# Designing a minibinder for an NlpC/P60 protein

The surface covered by this binder is built largely from loops, with adjoining helices and strands, and mixes acidic side chains with nonpolar and aromatic ones. It belongs to an NlpC/P60 domain-containing protein from Flavobacteriales.

Target sequence: MRLSIVITLLLSSYFSFSMMTPDSCISVNKADTFCESGLDLDSCSYLPLYKSSYDWLGVPYHYAGTSKKGVDCSGFVKAVFKEVYNIQLKGSASHIYSNCTPIDQEDLQEGDLVFFKINKSRISHIGIYLQNGFFVHASVSRGVMVNNLSEKYYKKYYYSGGRLANND

Starting binder, 73 residues: MSGERLSDAEYRRRMRAIRRAGRERGLSDNEVRVLARQAGFRSPTPSPHRDHVPERLPELMPLFDELYAEARR

A model of the two together, with the target as the first chain:
């Protein structure tokens, strides 16, 4: 649409007003909503990871599930990694771990993986580390949720962190 | 040059010290990680992870430099 000088002046005024207002509101609102799970985001948080994880919260657990109708532990991690990092993970939690560099718990960084031996003989559970001990995962009993590595249950069964290499 | 080529274990040990001191000064672990990468102190282990770099984060670089110096024993 061709615009006259009058329209150009109006758009210039609206641009100035718009540039001062909308960006901070949108970012703050999404961060504040996710923080209700007990996770406070810092200024360096990689928001696509948290937005993706938030969209999955409450999805029920289904063995071998891969969708928002129901998902298992590795299926959830695969979906988030595809969406956020454009990485296609394959296999079970155990298989994914075999492709990781092991990471000590105190060295975990946002986007690292966390692995558990709930039956203690093999890796049987996986989640995505966020920050401050918080991780997001598909819980068998509660679906997709945020928990902390300091909780007794997860502390007891914790096996290792893992960091994927960039597969190019 | 050779002193800056740290093993992965040495990198992690220094980063643990920097993170601990940073928490006492109000820095998050993510902020410490991003500041370290901006300063050229990077993990030798490749990672697909991405960082958000806020426009004002470089204002914290002098504090990071203090923490880095303190982490050397």
């Amino acid at each position: 649409m061709r615009l006259s000088i009058v329209i150009t002046l109006l758009l210039s005024s609206y641009f100035s007003f718009s540039m001062m207002t909308p960006d901070s509101c949108i970012s703050v609102n999404k961060a504040d909503t996710f923080c209700e799970s007990g996770l406070d985001l810092d200024s360096c948080s990689y928001l696509p990871l948290y937005k993706s994880s938030y969209d999955w919260l409450g999805v029920p657990y289904h063995y071998a599930g891969t969708s928002k109708k129901g998902v298992d532990c590795s299926g959830f991690v695969k979906a988030v990694f595809k969406e956020v990092y454009n990485i296609q993970l394959k296999g079970s939690a155990s298989h994914i771990y075999s492709n990781c560099t092991p990471i000590d718990q105190e060295d975990l960084q946002e986007g690292d993986l966390v692995f558990f031996k709930i039956n203690k003989s093999r890796i049987s559970h996986i989640g995505i580390y966020l920050q401050n001990g918080f991780f997001v995962h598909a819980s068998v009993s509660r679906g997709v949720m945020v928990n902390n590595l300091s909780e007794k249950y997860y502390k007891k069964y914790y096996y290792s962190g893992g960091r994927l290499a960039n597969n190019d | 040059m050779s002193g800056e080529r740290l093993s992965d274990a040495e990198y992690r040990r220094r980063m643990r010290a920097i993170r601990r001191a940073g928490r006492e000064r109000g820095l998050s672990d993510n902020e410490v990680r991003v500041l370290a990468r901006q300063a050229g102190f990077r993990s030798p282990t490749p990672s697909p992870h991405r960082d958000h770099v806020p426009e004002r984060l470089p204002e914290l670089m002098p504090l990071f430099d203090e923490l880095y110096a303190e982490a050397r024993r």

All structures here are computer models, and every effect on binding is predicted from them rather than measured. Each candidate is built from and compared with the reference, the best design so far.

## The helical contacts

The first candidate combines R12N and N30Y. The binder's Arg12 rests against target Asp107, while its Asn30 hydrogen-bonds to target Asp42 and Glu110. The predicted effect is strongly unfavorable for binding. No reliable bound arrangement emerges, and neither substitution can be blamed individually.

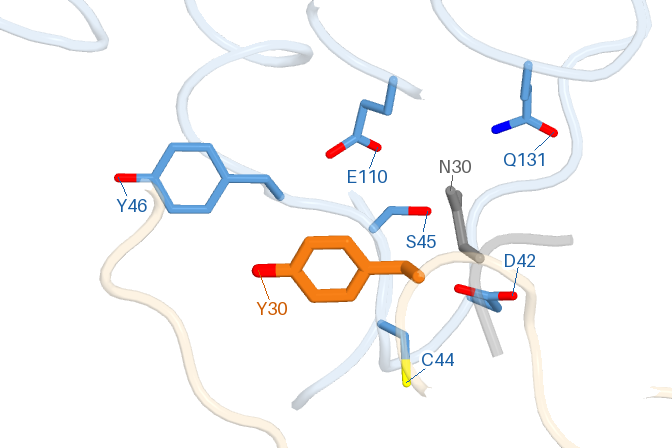
N30Y near target Asp42, Cys44 and Glu110, with the old side chain gray, the new one orange and target residues blue. Each close-up shows one of several predicted models, with close polar atoms joined by dashes; the description keeps to bonds found in a majority of the models.

R12H alters only the binder arginine that lies against Asp107. Given this substitution, the model expects improved binding, and the candidate becomes the reference. His12 still touches Asp107, so the local contacts do not explain the gain. It may arise in the binder's long loop, where His49 now meets target Tyr46 and hydrogen-bonds to target Tyr85.

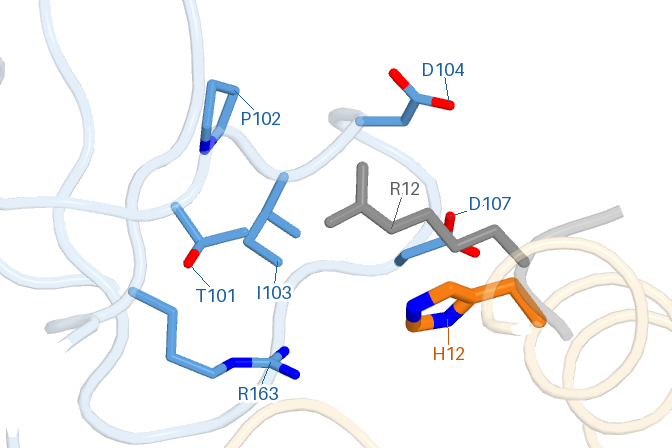
R12H beside target Asp104, Asp107 and Arg163.

L57N replaces a leucine in the binder's third helix that touches target Cys44. In the model, it seems highly unfavorable to binding. The complex can no longer be placed with confidence, plausibly because a shorter, polar amide is a poor substitute for leucine against the nonpolar cysteine.

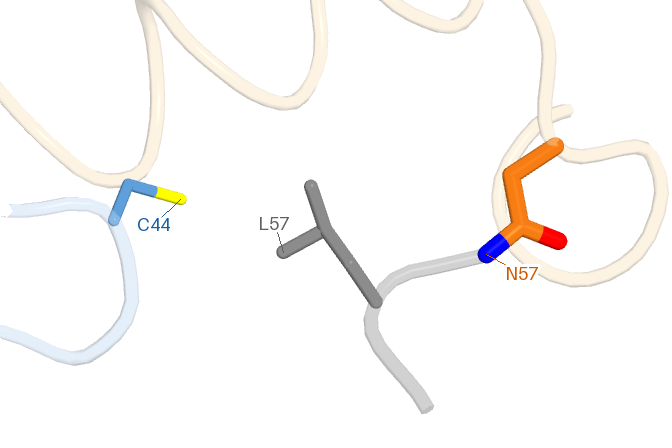
L57N and target Cys44, with the variant laid onto the earlier design's pose.

R16H changes a first-helix arginine that forms salt bridges with target Glu106 and Asp107. Under R16H, the interface is predicted to become much weaker. No dependable binding position is found. Histidine is shorter and mostly uncharged, so it probably cannot serve this acidic patch.

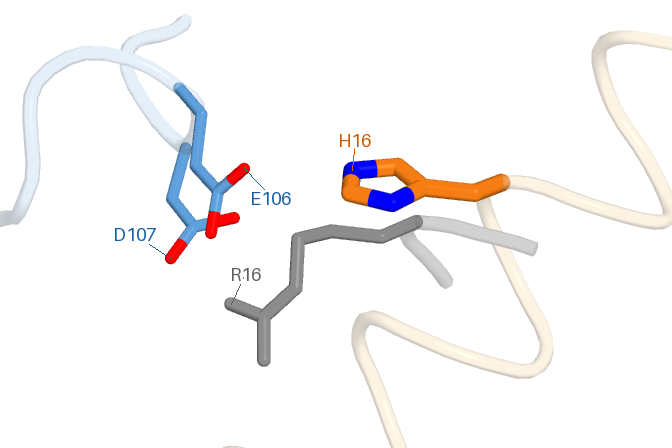
R16H beside target Glu106 and Asp107.

## Around the target's Cys44 loop

The next candidate pairs P46V with H52Y. Binder Pro46 only grazes target Arg163 through Ala165, while binder His52 lies against Cys44 and shares a backbone hydrogen bond with it. Incorporating both is expected to reduce affinity. The binder shifts: Val46 reaches Arg163, but Tyr52 merely brushes the Cys44 loop and binder Pro48 leaves target Ile87. Either substitution could be responsible.

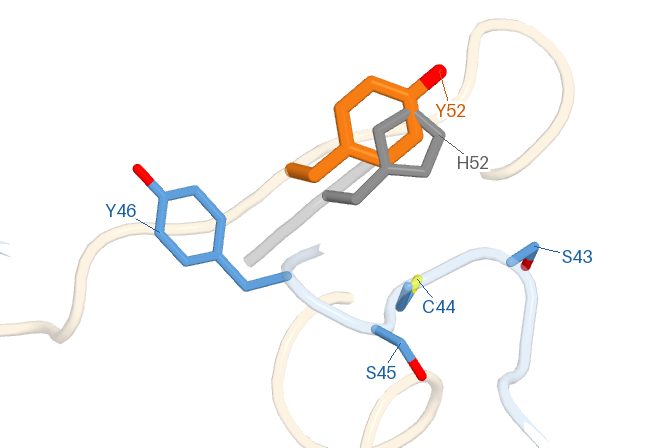
H52Y near target Ser43, Cys44, Ser45 and Tyr46.

N30A and E31Q together alter the binder's second helix, where Asn30 hydrogen-bonds to Asp42 and Glu31 to target Ser43. The computed effect is unfavorable for binding. Ala30 and Gln31 both touch Cys44, but neither keeps its predecessor's hydrogen bond, and His52 loses its backbone bond. These losses probably matter, though the substitutions' shares cannot be separated.

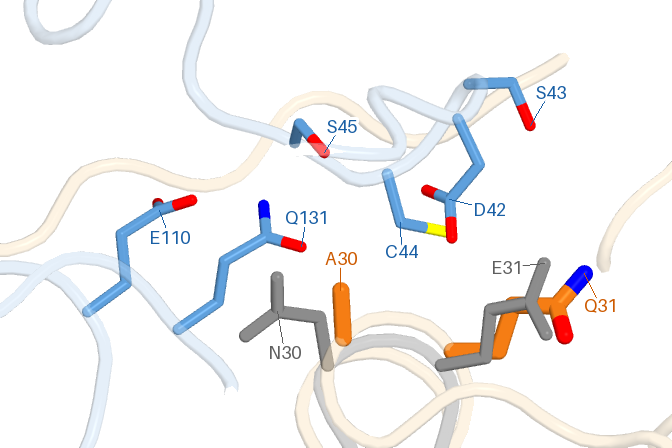
N30A and E31Q beside target Asp42, Ser43 and Cys44.

N30L exchanges the amide bonded to Asp42 for a hydrocarbon of similar size. Given N30L, the model expects greatly diminished binding. Leu30 touches Asp42, Cys44 and Ser45, but its side chain cannot hydrogen-bond. The binder moves, and its Glu31 loses the bond to Ser43 and sits near the like-charged Asp42. Nonpolar contact apparently cannot replace the polar pairing.

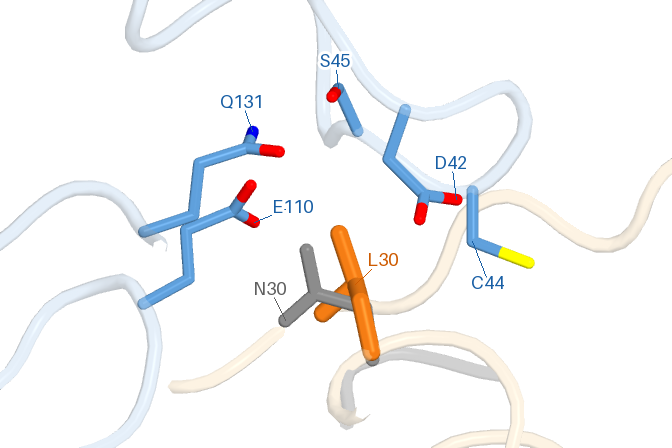
N30L near target Asp42, Cys44 and Ser45, with the old binder laid onto the new pose.

L57V shortens the binder leucine that meets Cys44 while keeping it nonpolar. Placed in the reference, it seems unfavorable to predicted binding. Val57 scarcely reaches the cysteine, and binder Ser28 and Asn30 lose contact with Asp42. Since valine costs less than asparagine did, both reach and nonpolar character appear to count.

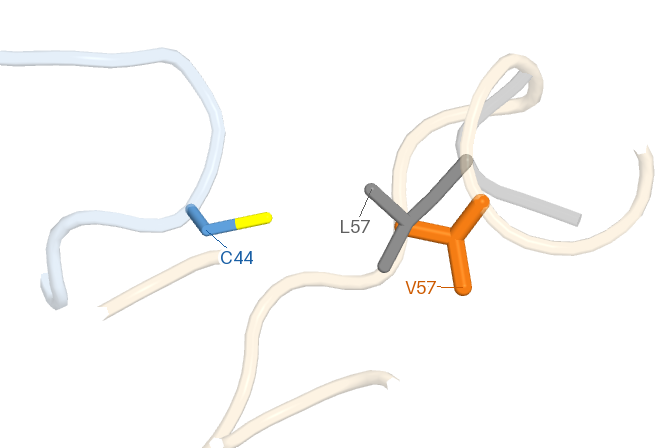
L57V beside target Cys44.

## The binder's long loop and its neighbors

D51Y removes a binder carboxylate that lies close to another on target Glu110. Under D51Y, the modelled interface becomes weaker. Tyr51 only skims Cys44 and Tyr46 of the target, and binder His49 loses its contact with Tyr46 and its bond to Tyr85. Disturbing the loop may cost more than relieving the repulsion gains.

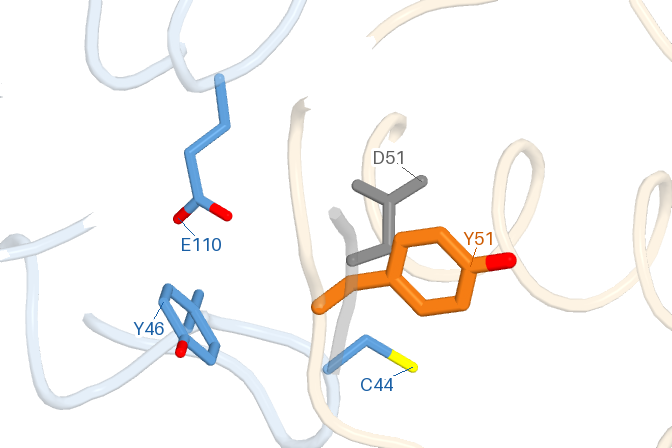
D51Y near target Cys44, Tyr46 and Glu110.

S47V and H49G come together. Binder Ser47 touches Arg163, while His49 sits among target Tyr46, Tyr85, Glu110 and Gly111, hydrogen-bonding to Tyr85 and Glu110. Incorporating the pair is predicted to reduce affinity sharply. Val47 keeps Arg163 and adds target Gln109, but Gly49 hardly meets Tyr85, and the binder shifts. Losing the ring is a plausible cause, although valine may contribute.

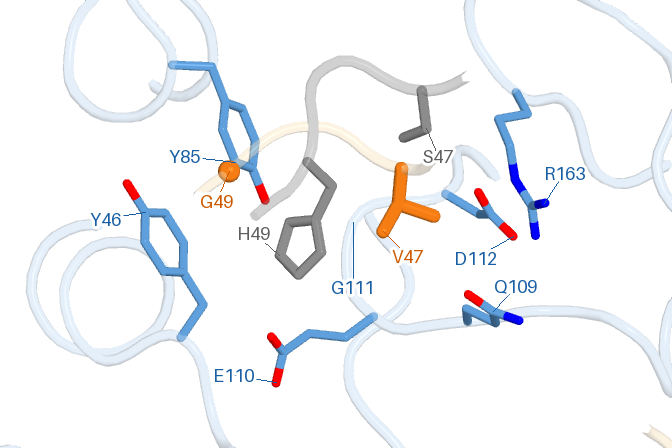
S47V and H49G near target Tyr85, Gln109, Glu110 and Arg163.

N30E puts a negative charge on the binder position that hydrogen-bonds to Asp42. Its predicted effect is strongly unfavorable for binding. The model finds no convincing complex, probably because glutamate is repelled by Asp42 and nearby Glu110. Like leucine, it also lacks asparagine's hydrogen-bond donor.

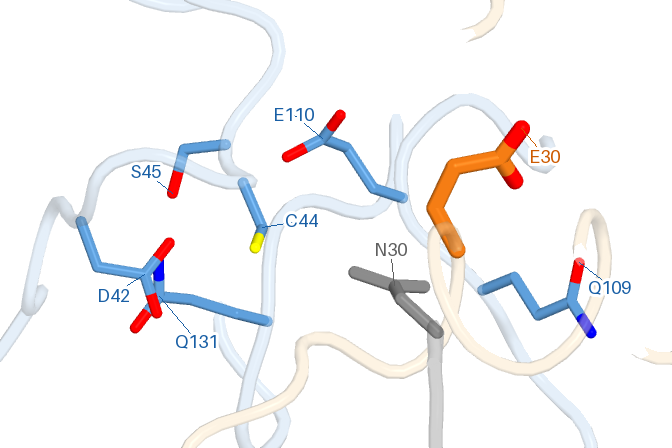
N30E near target Asp42 and Glu110.

H49Y enlarges the binder ring that bonds to Tyr85 and Glu110. Given H49Y, the model expects improved binding, and this candidate becomes the reference. Tyr49 contacts target Phe81, Tyr85, Gly111, Asp112, Arg163 and Leu164, and hydrogen-bonds to the backbone of Gly111 and Leu164. Its larger ring probably fills the site better, while its hydroxyl can satisfy polar groups there.

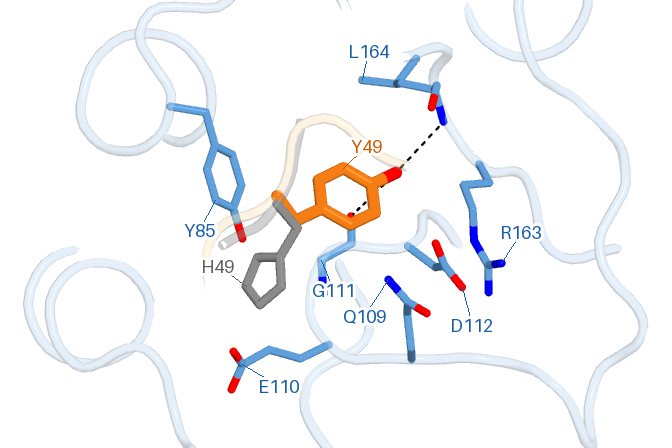
H49Y among target Tyr85, Gly111, Asp112, Arg163 and Leu164.

The next candidate joins H12L and S47P. Binder His12 touches Asp107, and Ser47 now hydrogen-bonds to Gln109 as well as touching Arg163. Together they seem favorable to binding in the model, and both enter the reference. Leu12 retains Asp107, Pro47 retains Arg163 without the hydrogen bond, and binder Glu31 gains a bond to the Ser43 backbone. Proline may stiffen the loop usefully, but neither substitution can be credited alone.

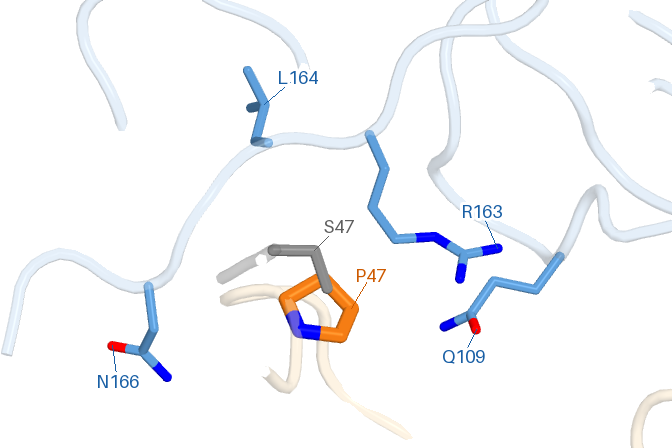
S47P near target Gln109 and Arg163.

R56I replaces a binder loop arginine that lies against target Tyr14. Under R56I, the interface is expected to become much weaker. Ile56 makes no lasting target contact, and binder Leu57 loses Cys44. The shorter, branched side chain probably cannot reach the aromatic ring as arginine does.

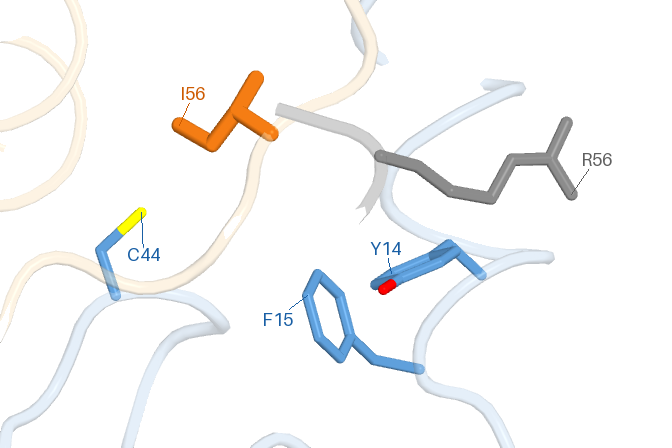
R56I near target Tyr14, Phe15 and Cys44.

P48V changes a binder proline nestled against target Ile87, Leu164, Ala165 and Asn166. Incorporating it is predicted to reduce affinity greatly. Val48 keeps those partners and even adds a backbone hydrogen bond to Leu164, so its own contacts do not explain the result. However, binder Tyr49 no longer rests on Leu164, suggesting that proline's rigidity helps position its neighbor.

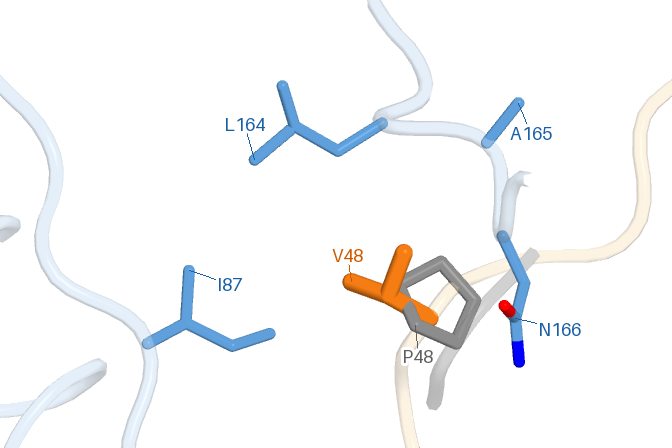
P48V beside target Ile87, Leu164, Ala165 and Asn166.

## The interface as a whole

The best design differs from the start by R12L, S47P and H49Y. Its interface is confidently modelled, and it is predicted to bind far better.

Final sequence: MSGERLSDAEYLRRMRAIRRAGRERGLSDNEVRVLARQAGFRSPTPPPYRDHVPERLPELMPLFDELYAEARR

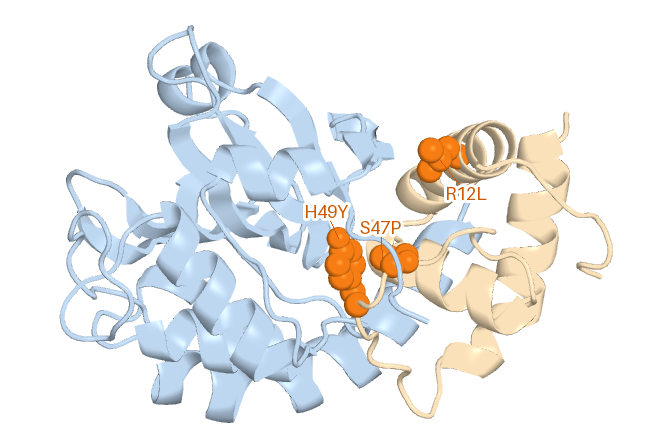
The final complex, with the target pale blue, the binder pale orange and side chains that differ from the start as orange spheres.

The predictions favor a binder with arginine at position 16, facing the target's Glu106 and Asp107, and a neutral hydrogen-bond donor, Asn30, facing Asp42. They favor a full-length leucine at 57 against Cys44 and the reach of Arg56 toward Tyr14. In the binder's loop, they favor Pro48 followed by a tyrosine that fills the site between target Phe81, Tyr85, Gly111 and Leu164. Binder position 12 needs no positive charge, and Leu12 with Pro47 is supported only as a pair.

The same predictions argue against acidic or purely nonpolar side chains at binder position 30, shorter replacements at 16, 56 or 57, and valine at 48. They also argue against tyrosine at 51, even though it removes an apparent charge conflict.